The target is an OsmC family protein from Limosilactobacillus. The site is a patch of helix and neighboring loop that mixes histidines, glutamates and hydrophobic side chains, and the binder is a nanobody.

Target sequence: MGDSEWAIKNQAREHTFMCDTIKSDGQETGPNPVEYLTGAVNSCVTMSAGMVIKSHQLAIKNFHLTTSATTKDLGHSQSIVTKMHLQVAMDTDLSKEEQQSFVDHVLAVSTVYQTVAKAVAMTVTIAE

Starting nanobody: EVQLVESGGGLVQAGGSLRLSCVASGITFRGVFMAWYRQPPGNERDWVATIILSRTNYADSVKGRFTVSRDNAKNTLYLQMNSLEPEDTATYYCWDLPFAIWGQGTLVTVSS

This is the structural model for those sequences.
Amino acid sequence: MGDSEWAIKNQAREHTFMCDTIKSDGQETGPNPVEYLTGAVNSCVTMSAGMVIKSHQLAIKNFHLTTSATTKDLGHSQSIVTKMHLQVAMDTDLSKEEQQSFVDHVLAVSTVYQTVAKAVAMTVTIAE
Amino acid sequence: EVQLVESGGGLVQAGGSLRLSCVASGITFRGVFMAWYRQPPGNERDWVATIILSRTNYADSVKGRFTVSRDNAKNTLYLQMNSLEPEDTATYYCWDLPFAIWGQGTLVTVSS
């Protein structure tokens, strides 16, 4: 239910999803707008990784991605996302250099990532 | 813009061998993740082989018969095809990701 003052119900085709503000009591009904932006990047990259792994039969398992965003206060009630950091983890016998080549490929075919990267400084690390 | 040019196709009898080449050209090219695909007549493109740096992977249908390699000094990707079968008849394409670029393809026809 989008009953809070700031809760927004979105619809994409037959799917609905809630956007809300962070609340001190933890009772928000959904992620906030910046969290949706990072979630969109995360989802696009993860789906692209899955497709690349399958189509090239790579020995990579348990791919997961954590994406975080940094905002900058511009003053006058304005702010912007300036940076995103993607931390990638996977189980594989590929070397770190091979893992980096795989990740570079995944990012290149990720539509939402490539779109956001035109406006936001992106960094990516592969977990040890 | 990077361009890819395949060559080395032709008509060969079953059991024979061919070596395909893919030469890359363009302003900036140093492909570390490249692949071969093939499109049999009247069908969609199928993945054949991938090379990531020195790591190679092959489709089950070609394992043990095909070998992918590259010569970075010549910006060239190779596909050595041995023990060819009629089912290998296809137009073969190289592909450089992340640039999402296809070459024009080279036709391989394997006759009985």

Residues are numbered sequentially along each chain, with no antibody scheme. Every structure and every verdict on binding here is computed, and none has been checked by experiment. Each variant is built from, and compared with, the best so far: the working design.

## Positions 52 and 58

What happens if the nanobody's isoleucine 52 goes to valine and tyrosine 58 to lysine? In CDR2, Ile52 rests on the target's Leu58 and Glu98, while Tyr58 grazes the target's Gln57.

The variant scores below the starting design. The model cannot place it reliably, so no contacts explain the drop.

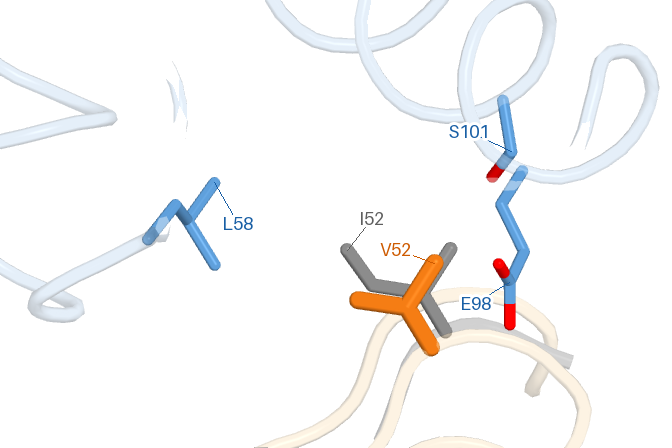
Isoleucine 52 to valine near target Leu58, Glu98 and Ser101, with the old side chain gray, the new one orange and target residues blue. The close-ups each come from a single predicted structure, whose polar contacts are dashed; a bond that most other predictions lack is treated as absent in the text.

## Positions 58 and 97

How about tyrosine 58 to arginine, with leucine 97 to phenylalanine? Tyr58 is peripheral, and Leu97 in CDR3 lies against target His105.

The pair is predicted to diminish binding, and its pose is uncertain. Both variants so far put a positive charge at 58, but neither isolates it.

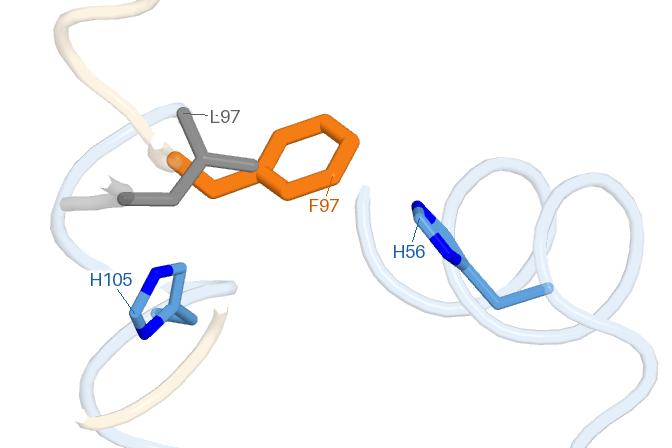
Leucine 97 to phenylalanine beside target His56 and His105.

## Positions 33 and 97

What comes of phenylalanine 33 to leucine and leucine 97 to isoleucine? Phe33 in CDR1 meets target His56, Phe102 and His105, sharing the last with Leu97.

This variant is less likely to bind, by the model, and has no dependable pose. Leucine may cover that cluster of rings less well than a flat aromatic does.

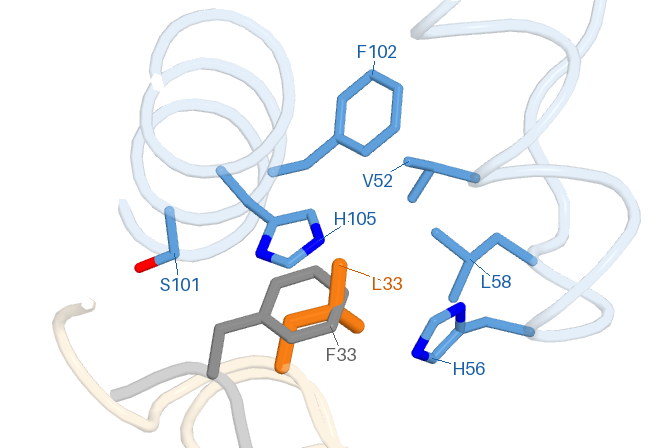
Phenylalanine 33 to leucine among target His56, Phe102 and His105.

## Position 55

What does arginine 55 to tyrosine do? This CDR2 arginine forms salt bridges with target Asp93 and Glu98, hydrogen-bonds to the Asp93 backbone and touches Leu94.

The modelled interaction gets stronger, and this becomes the working design. Tyr55 lies on target Leu58 and Leu94, while its backbone and the nanobody's Ser54 hydrogen-bond to Glu98. Covering leucines with a ring seems worth more than the salt bridges, which often contribute little when exposed to water.

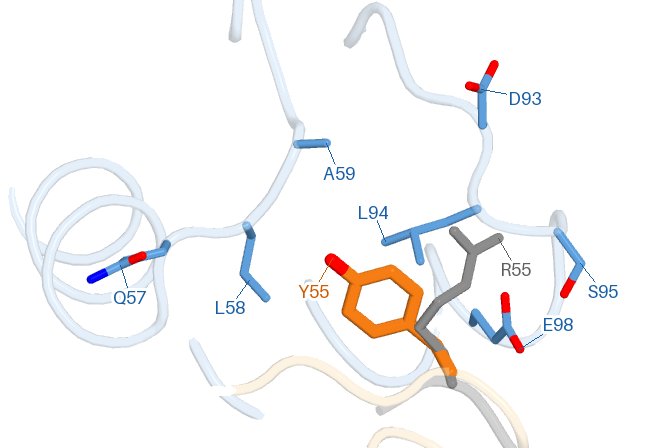
Arginine 55 to tyrosine near target Leu58, Asp93, Leu94 and Glu98.

## Positions 52 and 98

What if isoleucine 52 goes to leucine and proline 98 to asparagine? Ile52 still touches target Leu58 and Glu98, and Pro98 in CDR3 touches target His105 and Ala108.

The variant scores far below the working design. No reliable pose emerges, and either mutation could be responsible.

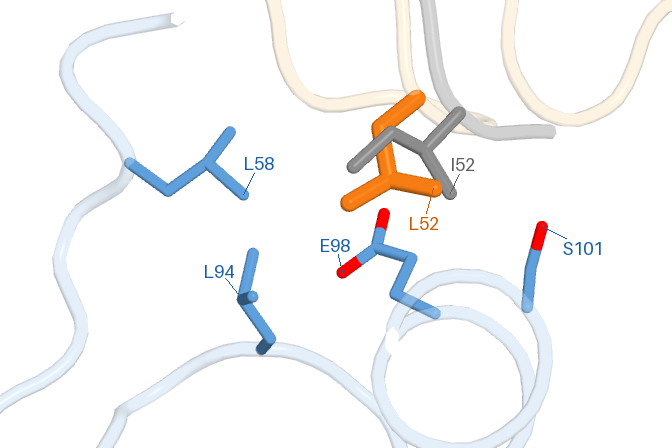
Isoleucine 52 to leucine near target Leu58, Leu94 and Glu98.

## Positions 53 and 97

How do leucine 53 to tyrosine and leucine 97 to valine fare? Leu53 in CDR2 sits against target Glu97 and Glu98, and Leu97 against His56 and His105.

A weaker binder is expected. Tyr53 keeps the same neighbors, and Val97 holds His105, adding a hydrogen bond from its backbone, but leaves His56. The nanobody's Ile52 and Pro98 also lose target Leu58 and Ala108, respectively, suggesting a looser fit.

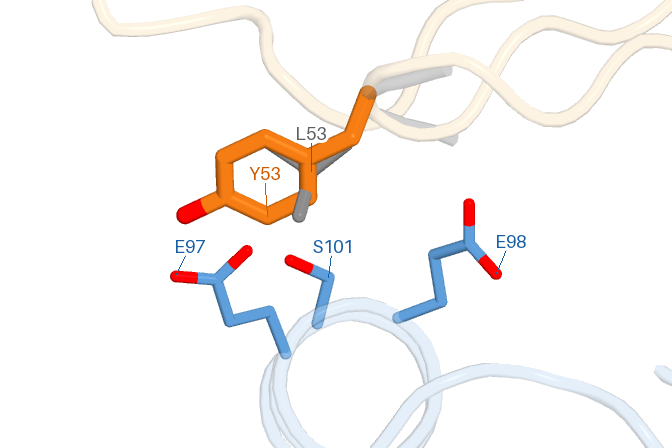
Leucine 53 to tyrosine beside target Glu97 and Glu98.

## Position 52

What does isoleucine 52 to leucine do alone? It moves a branch in the side chain touching target Leu58 and Glu98.

The modelled interaction gets much weaker, with no settled pose. Since the two residues are the same size, shape probably matters in these surroundings.

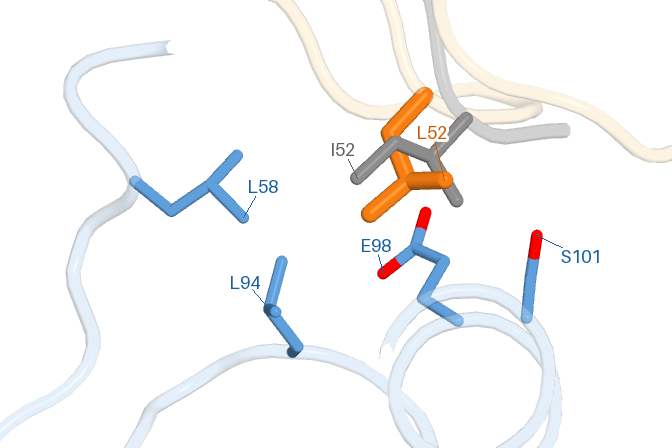
Isoleucine 52 to leucine facing target Leu58, Leu94 and Glu98.

## Positions 32 and 52

And if valine 32 to isoleucine accompanies isoleucine 52 to leucine? Val32 in CDR1 touches target Ser101, close to Ile52's partner Glu98.

By the model, the variant is far less likely to bind, and its placement is unclear. Leu52 alone causes a large drop, so this says little about Ile32.

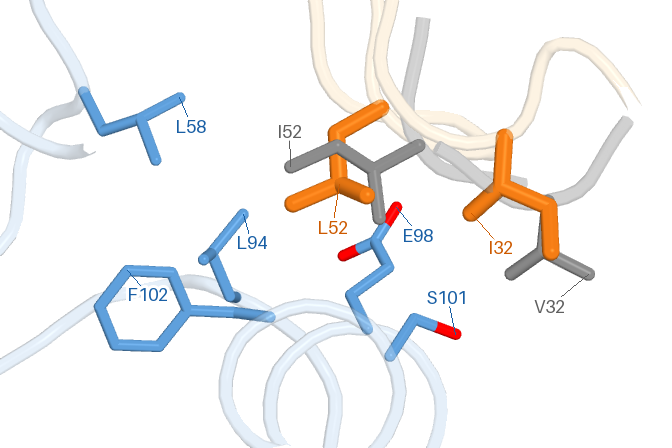
Isoleucine 52 to leucine and valine 32 to isoleucine near target Leu58, Glu98 and Ser101.

## Positions 53 and 55

What follows from leucine 53 to phenylalanine and tyrosine 55 to phenylalanine? Leu53 contacts target Glu97 and Glu98, and Tyr55 covers Leu58 and Leu94.

Together they are predicted to diminish binding sharply, leaving no trustworthy pose. A bulky ring beside the glutamates or the missing hydroxyl at 55 could be the cause.

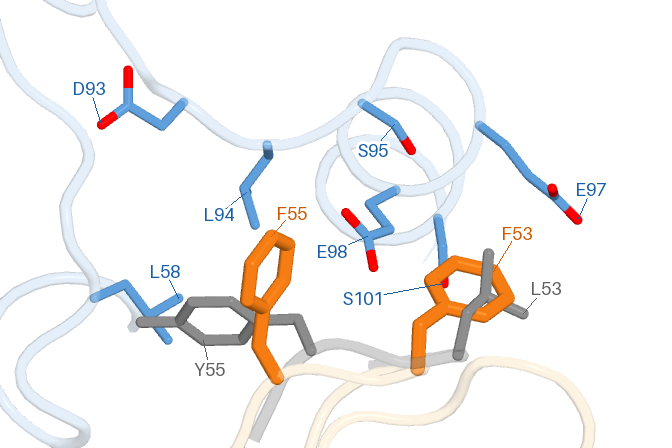
Leucine 53 and tyrosine 55 to phenylalanine near target Leu58, Leu94, Glu97 and Glu98.

## Position 98

What about proline 98 to asparagine by itself? The proline's ring lies against target His105 and Ala108.

It scores far below the working design and cannot be placed with confidence. Proline restricts the backbone, and this version of the nanobody may rely on that stiffness or on the ring's contacts.

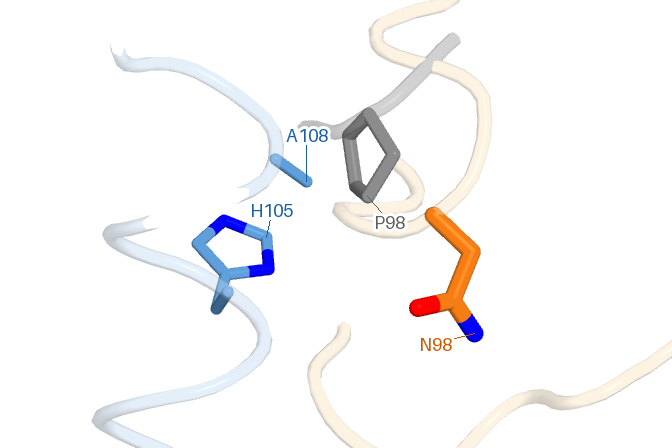
Proline 98 to asparagine, laid onto the earlier design's pose, beside target His105 and Ala108.

## Positions 33 and 53

Where do phenylalanine 33 to asparagine and leucine 53 to phenylalanine lead? Phe33 now reaches target Val52, His56, Leu58, Phe102 and His105, while Leu53 borders Glu97 and Glu98.

The variant is expected to be a much weaker binder, without a credible pose. A small polar residue probably cannot fill Phe33's place, though Phe53 may share the blame.

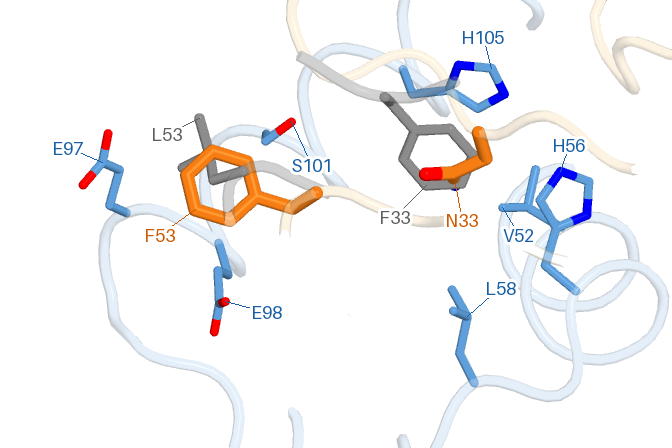
Phenylalanine 33 to asparagine and leucine 53 to phenylalanine near target His56, Glu97, Glu98 and His105.

## Positions 53 and 57

What is the effect of leucine 53 to glycine and asparagine 57 to serine? Leu53 presses on the target glutamates, and Asn57 in CDR2 hydrogen-bonds to the backbone of target His56 and Gln57.

The pair is predicted to boost binding, and both are carried forward. Gly53 only brushes Glu98, and Ser57 keeps the His56 bond. The nanobody's Pro98 loses target Ala108, but Tyr55 now touches target Ala59 and hydrogen-bonds to its backbone. Smaller side chains may let CDR2 settle more snugly.

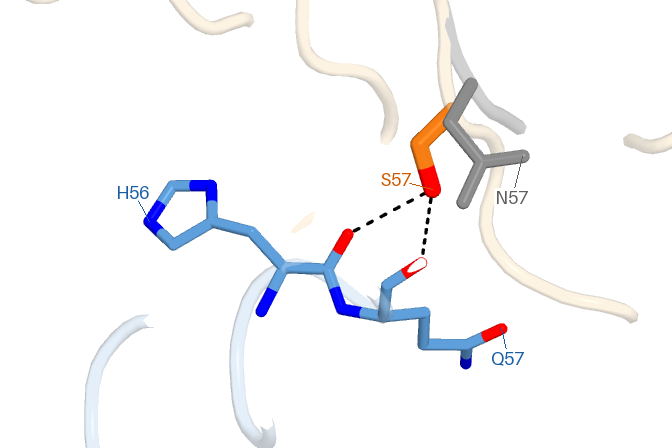
Asparagine 57 to serine beside target His56 and Gln57.

## Positions 52 and 99

How does this design respond to isoleucine 52 to leucine with phenylalanine 99 to arginine? Ile52 remains on target Leu58 and Glu98, while Phe99 in CDR3 has no lasting target contact.

The variant scores above the working design and replaces it. Leu52 adds target Leu94 to its partners, and Arg99 stays clear of the interface. The nanobody's Tyr55 gains a hydrogen bond to the target's Gln57 backbone, Leu97 regains His56, and Phe33 trades Leu58 for Ser101. The trimmed CDR2 may now accommodate leucine, although Arg99 could contribute indirectly.

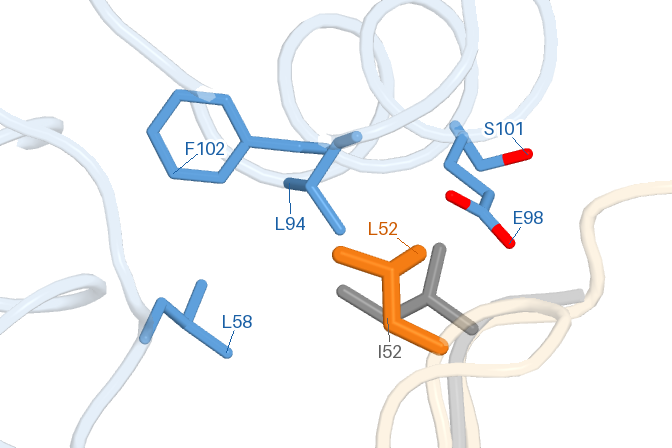
Isoleucine 52 to leucine among target Leu58, Leu94 and Glu98.

## Positions 53 and 55

What if glycine 53 goes to arginine and tyrosine 55 to tryptophan? Gly53 skims target Glu98. Tyr55 lies on Leu58, Ala59 and Leu94 and hydrogen-bonds to the backbone of Gln57 and Ala59.

The modelled interaction gets far weaker. Arg53 forms a salt bridge with target Glu97 and Trp55 still covers the leucines, but the bonds to Gln57 and Ala59 vanish. The nanobody's Phe33, Leu52 and Pro98 lose contacts too, so the added bulk may unseat it.

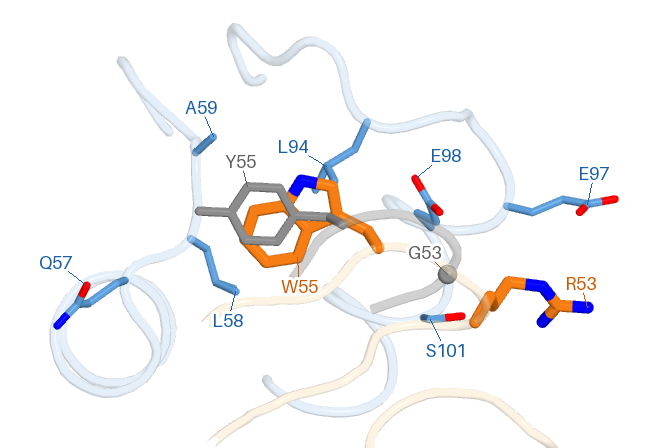
Tyrosine 55 to tryptophan and glycine 53 to arginine near target Leu58, Ala59, Leu94 and Glu97.

## Positions 32 and 98

What do valine 32 to isoleucine and proline 98 to asparagine do together? Val32 now makes only glancing contact with target Ser101, and Pro98 rests on His105.

This variant is more likely to bind, by the model, and both mutations stay. Ile32 reaches target Glu97 and Ser101, and Asn98 hydrogen-bonds to the Ser101 backbone. Proline had already lost target Ala108, so replacing it may cost less than before, or Ile32 may compensate.

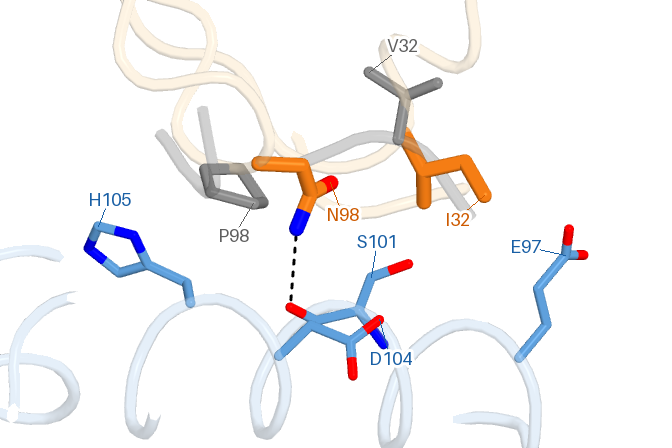
Proline 98 to asparagine and valine 32 to isoleucine near target Glu97, Ser101 and His105.

## Positions 29, 97 and 100

What about phenylalanine 29 to glycine, leucine 97 to valine and alanine 100 to aspartate? Phe29 in CDR1 and Ala100 in CDR3 have no consistent target contact. Leu97 touches target His56 and His105, and its backbone hydrogen-bonds to His105.

A stronger binder is expected, and all three are kept. Val97 retains only its packing against His105, while Gly29 and Asp100 stay off the target. The nanobody's Trp95 now meets target His56, perhaps using room the leucine vacated, and Asn98 settles against Ser101. No single mutation can be credited.

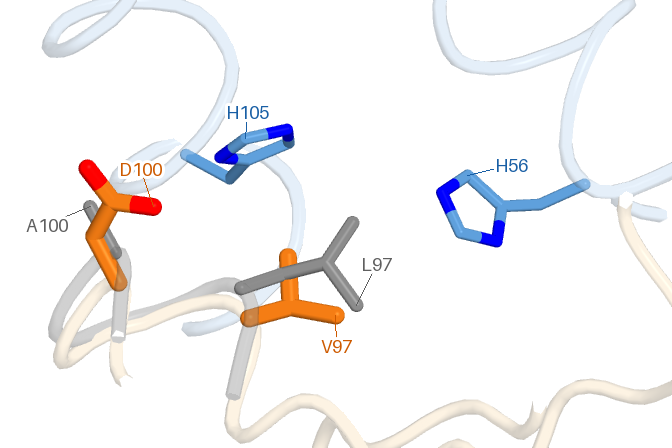
Leucine 97 to valine and alanine 100 to aspartate, with target His56 and His105.

## What this target wants

That last variant is the best overall, scoring far above the start with a confidently predicted interface.

Final nanobody: EVQLVESGGGLVQAGGSLRLSCVASGITGRGIFMAWYRQPPGNERDWVATILGSYTSYADSVKGRFTVSRDNAKNTLYLQMNSLEPEDTATYYCWDVNRDIWGQGTLVTVSS

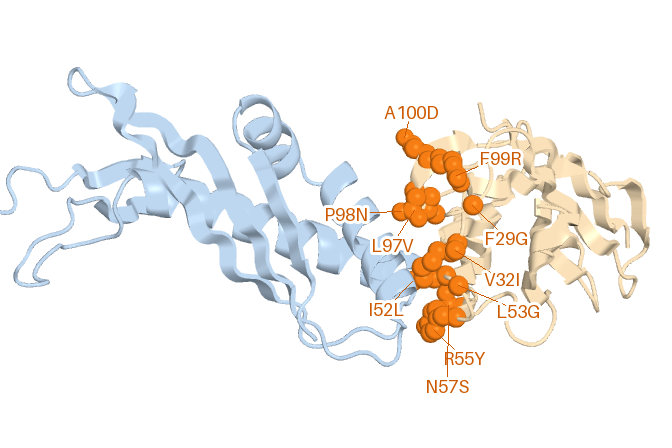
The final complex, with the target pale blue, the nanobody pale orange and side chains that differ from the start as orange spheres.

The predictions favor aromatic and hydrophobic cover for the target's rings. The nanobody's Phe33 spans His56, Phe102 and His105, supported by Trp95 and Val97, while framework Trp47 and a hydrogen bond from Thr50 also hold target His56.

At the target's Leu58 and Leu94, they favor a branched hydrophobic residue at nanobody position 52 and tyrosine at 55, whose hydroxyl can bond to the loop backbone. Small residues at 53 and 57 suit this arrangement. Along the target helix, nanobody Ser54 bonds to Glu98, Arg30 pairs with Glu97, and Ile32 and Asn98 meet Ser101.

The model disfavors variants with bulky additions at 53, without the ring at 33, or with a positive charge at 58, though each came with another mutation. Salt bridges gained at the expense of fit seem a poor trade. Context matters too: Leu52 and Asn98 each diminish predicted binding sharply when tried alone, yet both belong to the best design.